The starting design was a 126-residue nanobody (VHH) directed at an HTH XrE protein. All structures here were computed, and the effect of each edit was inferred from those predictions rather than measured.

Target sequence: MGLAKFRKDAGLTLHQLAAKSGVNYQKIWQIEHGVIKAENIALKTAKKLADALDCDPQDLLTPDNEE

Starting design: QVQLVETGGGLVQPGGSLRLSCTASGFTSSIVQERWVRQAPGKGLEWLSGILLRDGFPTYADSVKGRFTISRDNAKNTLYLQMNSLQPDDTAVYFCAALARVYDSSSGRYVIRDYWGQGTQVTVSS

Here is the predicted structure of the unmutated complex.
Amino acid sequence: MGLAKFRKDAGLTLHQLAAKSGVNYQKIWQIEHGVIKAENIALKTAKKLADALDCDPQDLLTPDNEE
Amino acid sequence: QVQLVETGGGLVQPGGSLRLSCTASGFTSSIVQERWVRQAPGKGLEWLSGILLRDGFPTYADSVKGRFTISRDNAKNTLYLQMNSLQPDDTAVYFCAALARVYDSSSGRYVIRDYWGQGTQVTVSS
Repeated sequence: MGLAKFRKDAGLTLHQLAAKSGVNYQKIWQIEHGVIKAENIALKTAKKLADALDCDPQDLLTPDNEE
Repeated sequence: QVQLVETGGGLVQPGGSLRLSCTASGFTSSIVQERWVRQAPGKGLEWLSGILLRDGFPTYADSVKGRFTISRDNAKNTLYLQMNSLQPDDTAVYFCAALARVYDSSSGRYVIRDYWGQGTQVTVSS
């Protein structure tokens, strides 16, 4: 369960999440597609994304694959 | 565990309205997001609307924008979908679903799990 699941279930496009979080949409894409591994997301970036998605930063450190 | 129960489905004429309810029980403080999804006969799942619980930010699929309104009563742990101007192609089983943070004793960590209700049938027919 990872960033893509949270974003899509919230009904946000990459650009909408970028606008809401202040994180560049290309970085969001890189996280979702595994270019940046979920466990390697900078704490500041994870906090911006989590605040925009009403979750905690640790919720985003799990890869988009199961478990 | 989180349990979700949908109610409010039924038969309605074209142009009519229904309000669906989804009452959550169990460890409801662990819920981070809620959404409505439907499945029309012979078709796949279609995401309709979502809500972020802390700021109440609602989102909608283009197919229902302007006709459907998502809302939540936090005191009752109940999610609503107000459906107006219903058409025959809105006929479907409507599900509520939630992402919740759950302690997984086997891993010793909190994980996010997806919980679904059993669905409620909405039929739009003259």

Numbering is sequential along each chain, and residues are the binder's unless marked as the target's. Gln33, Arg35, Thr59 and framework Trp47 lay along the target's Phe6 to Gly11 stretch, where a helix runs into a loop. CDR2 also covered target Leu12, Lys20 and Leu53 to Cys55. In CDR3, Leu99 and Ile112 rested against target Met1 and Phe6, flanked by salt bridges from Arg101 and Asp114.

## Variant 1: I112T

I112T replaced the CDR3 isoleucine touching target Met1, Phe6 and Asp59. Computationally, this variant bound comparably to the starting design, which was retained. Thr112 still met the first two residues and hydrogen-bonded to the aspartate, perhaps offsetting its smaller nonpolar surface.

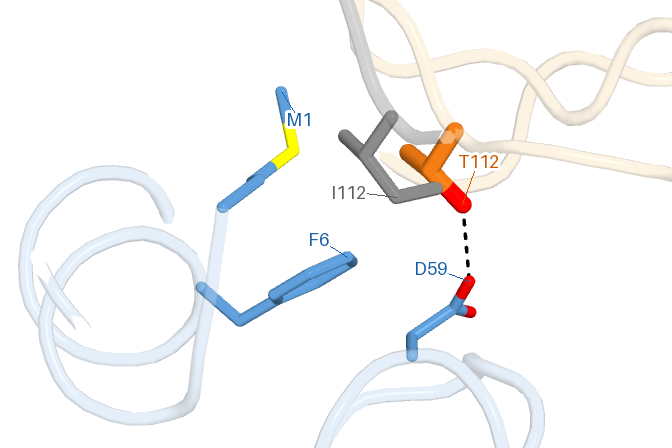
I112T, with the old side chain in gray, the new one in orange, and target Met1, Phe6 and Asp59 in blue. Here and below, any dashes link polar atoms that lie close in one sampled model; the discussion ignores those that don't recur across predictions.

## Variant 2: Q33E and L53G

Q33E changed a CDR1 glutamine that touched target Phe6 and hydrogen-bonded to its backbone, while L53G removed a CDR2 side chain grazing target Asp54. Given both edits, the binder was predicted to bind far worse, and they were dropped. No reliable pose emerged. A new negative charge near target Asp9 or a looser CDR2 could have been responsible.

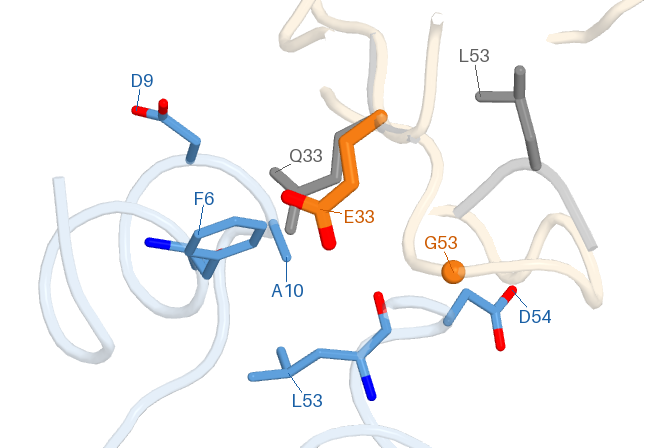
Q33E and L53G overlaid on the earlier pose, near target Phe6, Asp9 and Asp54.

## Variant 3: D55K and F57Y

D55K and F57Y both altered CDR2. Asp55 had formed a salt bridge with target Lys20 and a backbone hydrogen bond to target Asp54, while Phe57 lay against target Leu12 and Lys20. Modelling suggested much poorer binding, so neither edit was kept. The placement was uncertain, but Lys55 may have repelled the target's lysine, or the tyrosine hydroxyl may have fitted badly.

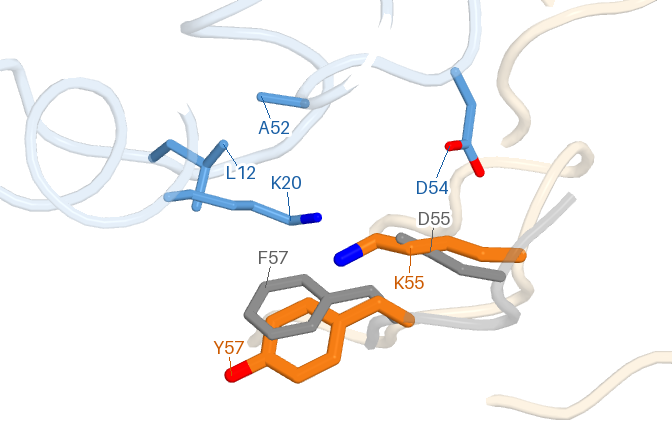
D55K and F57Y overlaid on the earlier pose, near target Leu12, Lys20 and Asp54.

## Variant 4: L52F

L52F enlarged a CDR2 residue nestled against target Leu53 and Asp54. Predicted affinity declined, and the starting design stayed. Phe52 additionally reached target Ala10, but Arg54 lost a hydrogen bond to the target Asp54 backbone and Thr59 lost contact with target Gly11. The rigid ring probably nudged its neighbours out of place.

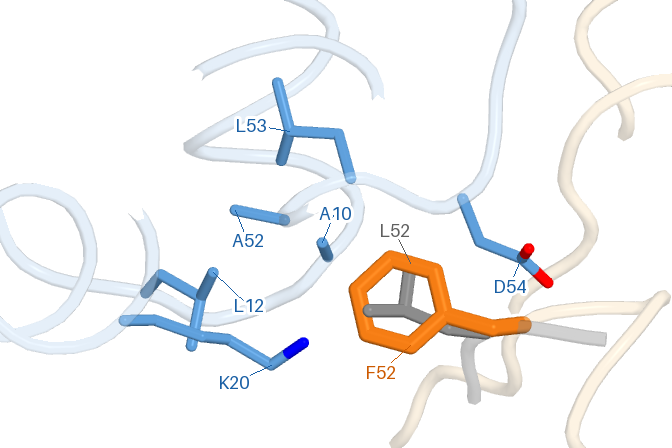
L52F beside target Ala10, Leu53 and Asp54.

## Variant 5: V32Y and P58T

V32Y replaced a CDR1 valine that only brushed target Phe6 and Asp54, and P58T a CDR2 proline with no consistent target contact. In the computation, this variant bound more favorably than the start and became the best design so far.

Tyr32 lay against target Phe6, Cys55 and Asp59 and hydrogen-bonded to target Asp56 and Asp59, while Thr58 stayed off the interface. A ring tipped with a hydroxyl suits a nonpolar patch edged by acids, making tyrosine the likelier contributor, though neither edit was tested alone.

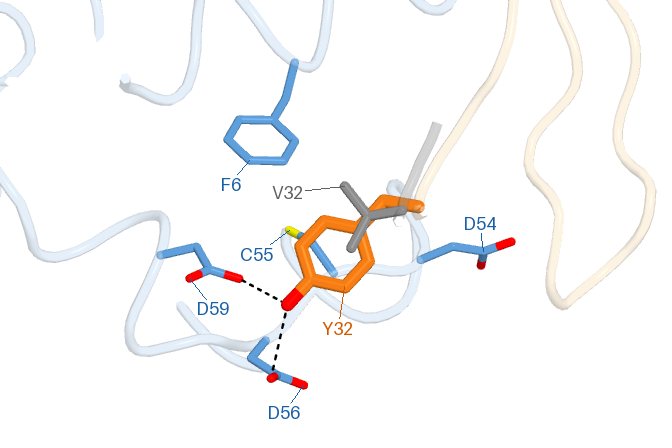
V32Y among target Phe6, Cys55, Asp56 and Asp59.

## Variant 6: D55H

D55H removed the carboxylate that paired with target Lys20 but also sat near the like charge of target Asp54. With this edit the binder was expected to bind better, and it was carried forward.

His55 kept the backbone hydrogen bond to target Asp54 and added packing and further hydrogen bonding there. Relief of repulsion plausibly outweighed the lost salt bridge. Lysine had also removed the acid, but it brought a full positive charge and came with F57Y.

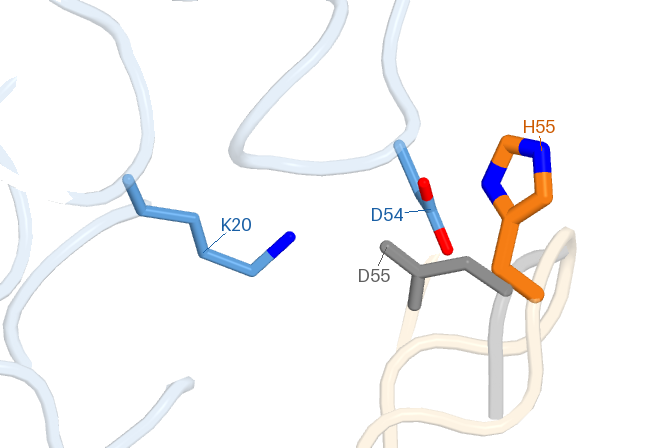
D55H with target Lys20 and Asp54.

## Variant 7: S30R and I112V

S30R lengthened a CDR1 residue lacking any stable target contact, and I112V trimmed the side chain on target Met1, Phe6 and Asp59. The calculation suggested essentially unchanged binding, and the pair was not adopted. Val112 preserved those contacts, and Arg30 bonded to target Asp56 and the target Asp54 backbone. Arg54 meanwhile lost contacts with target Asp54 and Cys55, so one arginine may simply have displaced the other.

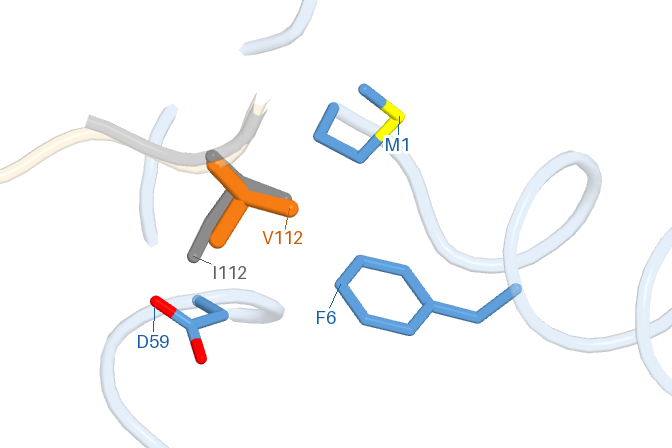
I112V against target Met1, Phe6 and Asp59.

## Variant 8: R101N

R101N replaced the CDR3 arginine that formed a salt bridge with target Asp56. Predicted affinity fell far below that of the best design so far, so arginine stayed. Asn101 made no lasting target contact. It was probably too short, and lacked the charge, to engage this acidic patch.

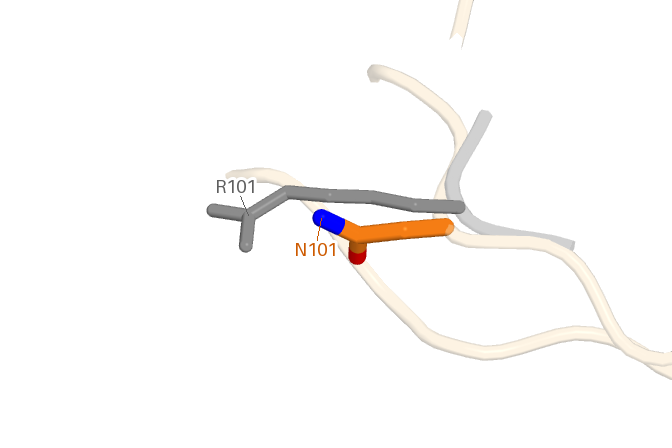
R101N, with the earlier binder overlaid on the new pose and no target residue close enough to draw.

## Variant 9: G56R and D114W

G56R replaced a CDR2 glycine skimming target Asp54, and D114W removed the CDR3 aspartate paired with target Lys5. Computationally, the variant bound much less favorably than the best design so far and was set aside. It could not be placed with confidence. Losing the salt bridge or adding bulk at either site might explain the drop.

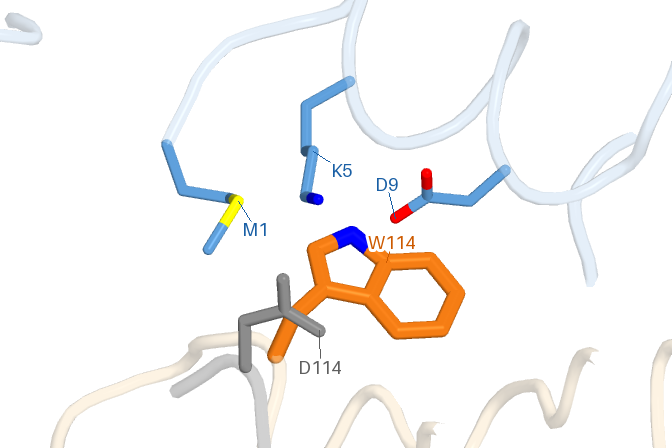
D114W overlaid on the earlier pose, near target Met1, Lys5 and Asp9.

## Variant 10: R35S and R54S

R35S and R54S shortened two arginines. Arg35 had paired with target Asp9, while Arg54 lay along target Asp54 and Cys55 and paired with target Asp56. Given these serines, the binder was expected to bind far worse, and both were discarded. There was no dependable pose to inspect, but serine could hardly replace either arginine's reach or charge.

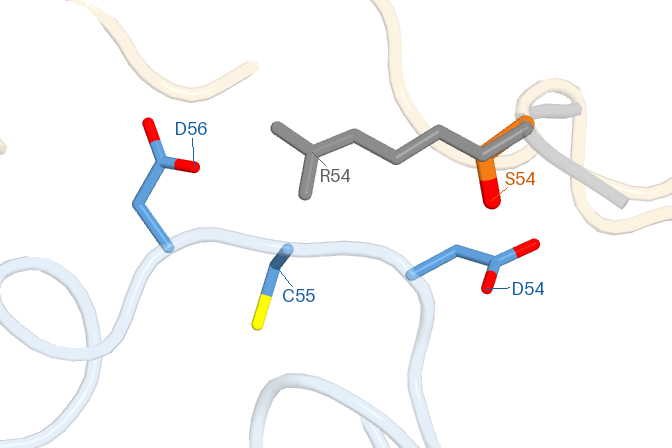
R54S overlaid on the earlier pose, beside target Asp54, Cys55 and Asp56.

## Variant 11: L99K and R101K

L99K changed the leucine touching target Met1, Lys5, Phe6 and Asp9, and R101K the arginine paired with target Asp56. Modelling pointed to about the same binding, leaving the best design so far in place. Lys101 formed salt bridges with target Asp56 and Asp59, consistent with charge being what asparagine had lacked. Lys99 paired with target Asp9 but left target Met1 and sat near the positive target Lys5, possibly an even trade.

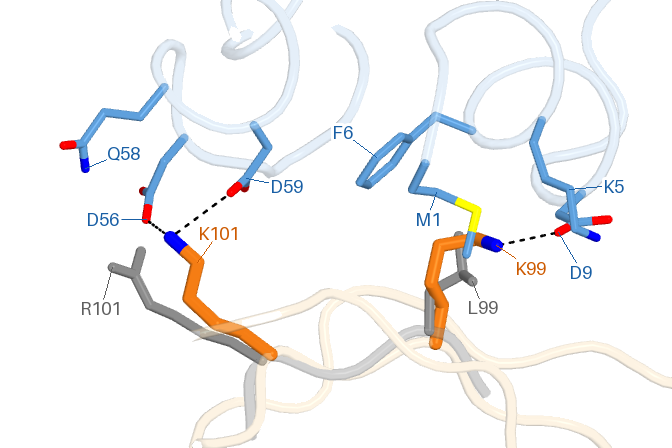
L99K and R101K with target Lys5, Phe6, Asp9, Asp56 and Asp59.

## Variant 12: Y32A and R35H

Y32A removed the tyrosine spanning target Phe6, Cys55, Asp56 and Asp59, and R35H replaced the salt-bridge partner of target Asp9. Computed affinity dropped steeply, and the variant was rejected. Its binding position was unresolved. Alanine likely left a gap, and the shorter, mostly neutral histidine likely paired poorly, but their effects could not be separated.

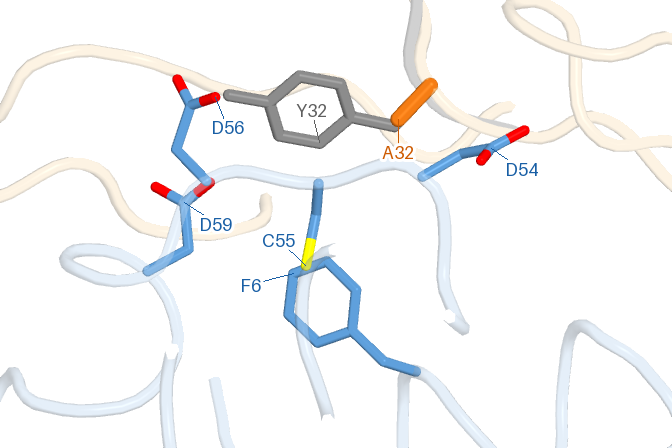
Y32A overlaid on the earlier pose, among target Phe6, Cys55, Asp56 and Asp59.

## Variant 13: R54K

R54K exchanged the arginine contacting target Asp54, Cys55 and Asp56 for another positive residue. In the prediction, it bound on a par with the best design so far, which kept arginine. Lys54 retained only packing and a backbone hydrogen bond with target Asp54, suggesting that the arginine's other contacts added little here.

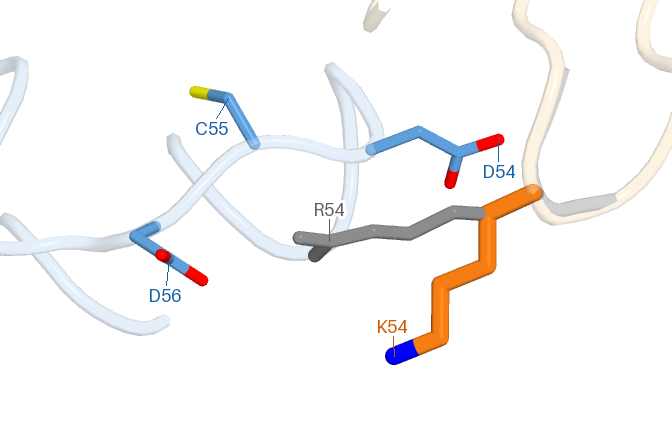
R54K beside target Asp54, Cys55 and Asp56.

## Variant 14: H55S and I112V

H55S shrank the histidine bonded to target Asp54, and I112V again shortened the isoleucine on target Met1, Phe6 and Asp59. With both edits the binder was predicted to bind better, and it became the best design so far.

Ser55 kept the hydrogen bonds and Val112 kept the packing. Nearby, Val111 now touched target Asp64, and Arg113 formed a salt bridge with it. The smaller side chains may have let CDR3 settle closer to that loop. I112V had made no evident difference alongside S30R, and neither edit can be credited alone.

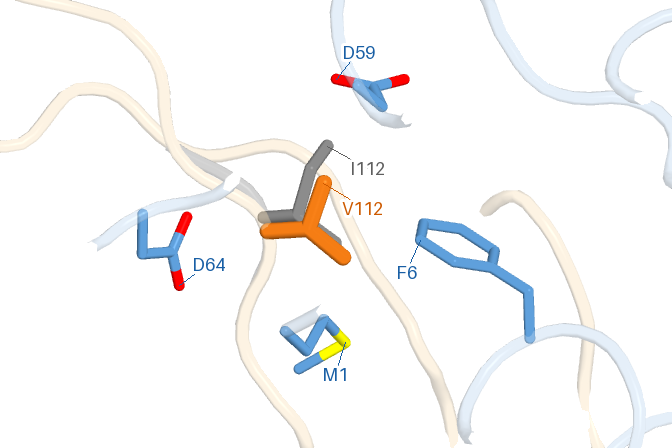
I112V with target Met1, Phe6, Asp59 and Asp64.

## Variant 15: R54K and V112F

R54K again replaced the arginine along target Asp54 to Asp56, while V112F enlarged the valine on target Met1, Phe6 and Asp59. The calculation indicated far poorer binding, and neither was kept. Lys54 touched only target Asp54. Phe112 held the valine's partners, but Tyr32 lost packing against target Asp59, as did Leu99 against target Lys5 and Asp9. Since R54K alone had been tolerated in the preceding design, crowding by phenylalanine was the likelier cause.

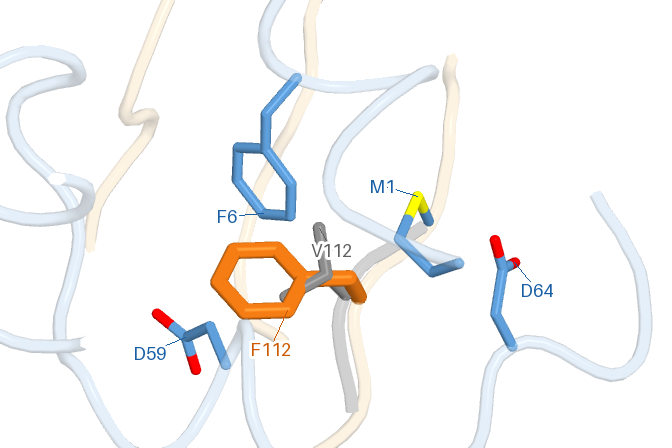
V112F with target Met1, Phe6, Asp59 and Asp64.

## Variant 16: Q33F and R109S

Q33F replaced a glutamine that by now hydrogen-bonded to the backbone of target Phe6 and Ala10, and R109S changed a CDR3 residue with no regular target partner. Predicted affinity declined sharply, so the pair was dropped. Phe33 touched target Phe6 and Leu53 without those bonds, while Phe57 and Leu99 lost some packing. This site probably needs hydrogen bonding more than bulk, although an indirect effect of Ser109 remains possible.

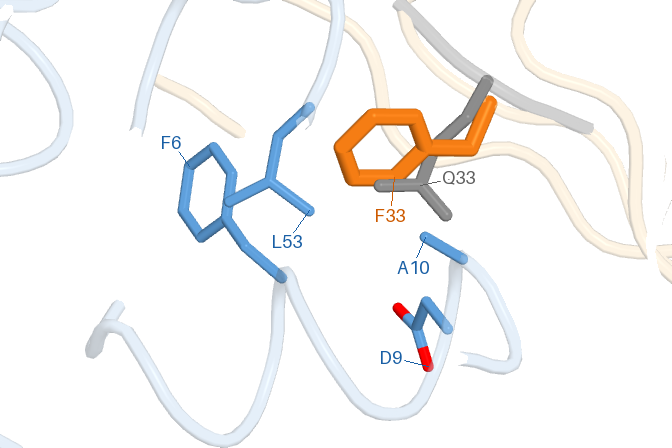
Q33F among target Phe6, Asp9, Ala10 and Leu53.

## Variant 17: G56S

G56S added a small side chain where glycine had lightly touched target Asp54. Computationally, the variant bound much like the best design so far and was not taken forward. Ser56 found no steady partner, suggesting that this position lay at the interface's margin.

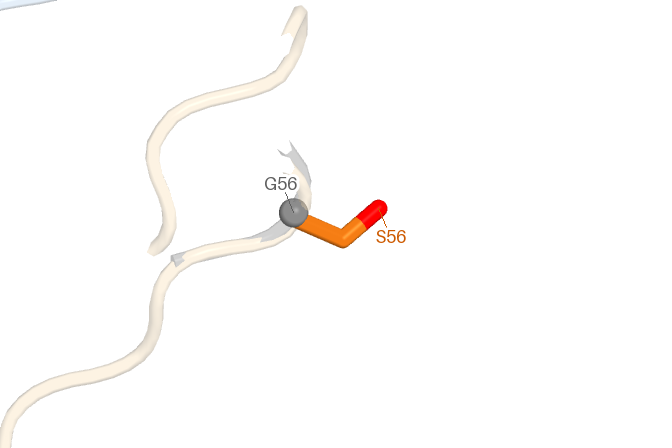
G56S, with no target residue near enough to be shown.

## Variant 18: R35H and T59W

R35H removed the arginine paired with target Asp9. T59W replaced a CDR2 threonine that fitted against target Ala10 and Gly11 and hydrogen-bonded to the alanine's backbone. Given both, the binder was expected to bind far worse, and they were discarded. No trustworthy pose was obtained. Every variant lacking Arg35 fared badly, but each carried a second edit, and here tryptophan may have been too large.

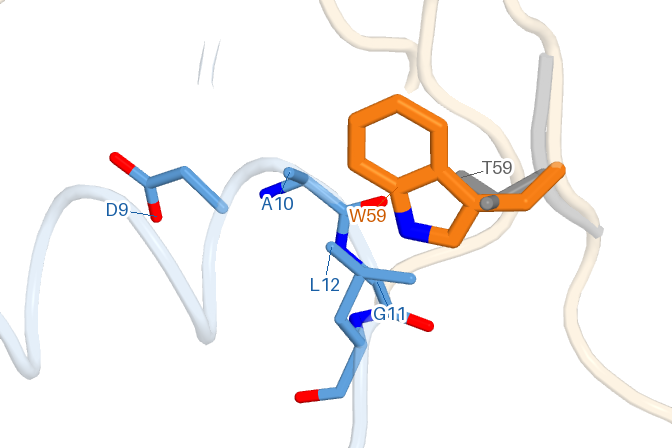
T59W overlaid on the earlier pose, near target Asp9, Ala10, Gly11 and Leu12.

## Variant 19: R109W and D114Q

R109W changed an arginine without persistent target contact, and D114Q neutralized the aspartate paired with target Lys5. Modelling suggested much weaker binding, and the best design so far stood. Gln114 offered that lysine a hydrogen bond instead of a salt bridge, and Val111 and Arg113 lost target Asp64. The missing charge is a plausible cause, though Trp109, still off the target, could have reshaped CDR3.

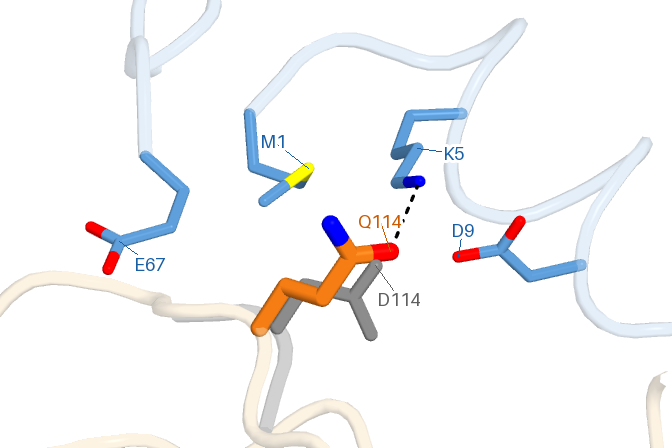
D114Q with target Met1, Lys5, Asp9 and Glu67.

## The final design

Variant 14 was the best overall, with predicted binding far better than that of the start. Its net edits were V32Y, D55S, P58T and I112V, and its interface was modelled with confidence.

Final design: QVQLVETGGGLVQPGGSLRLSCTASGFTSSIYQERWVRQAPGKGLEWLSGILLRSGFTTYADSVKGRFTISRDNAKNTLYLQMNSLQPDDTAVYFCAALARVYDSSSGRYVVRDYWGQGTQVTVSS

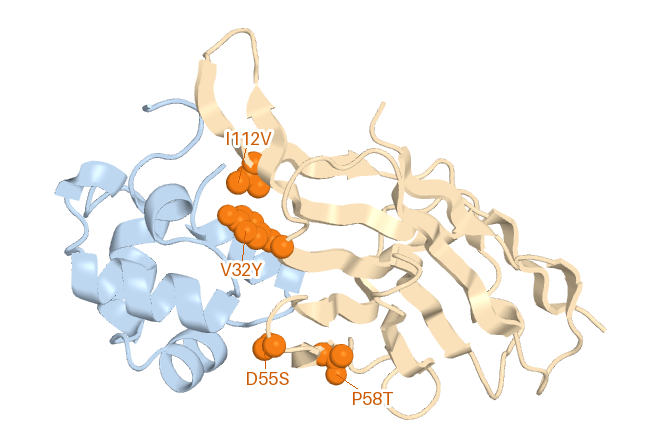
The whole final complex, with the target in pale blue, the binder in pale orange and side chains that differ from the start as orange spheres.

## What this target wants from a binder

The predictions favor a closely fitted cover for target Phe6 and Met1: tyrosine at 32, which also reaches the neighbouring acids, a compact side chain such as valine at 112, and leucine at 99, where lysine was tolerated alongside R101K. Around this they favor complementary charges. The clearest case is a long, positive residue at 101 facing target Asp56 and Asp59. Paired edits also support Arg35 against target Asp9 and Asp114 against target Lys5, while the link from Arg113 to target Asp64 was never edited directly.

The preferred polar contacts come from Gln33 and Thr59 on the target backbone and a neutral hydrogen-bonding residue, serine or histidine, at 55. The predictions argue against phenylalanine at 52 and against losing the charge at 101. Less directly, they disfavor aromatic bulk at 33, 59 or 112, removing the ring at 32, and giving up the salt bridges at 35 and 114.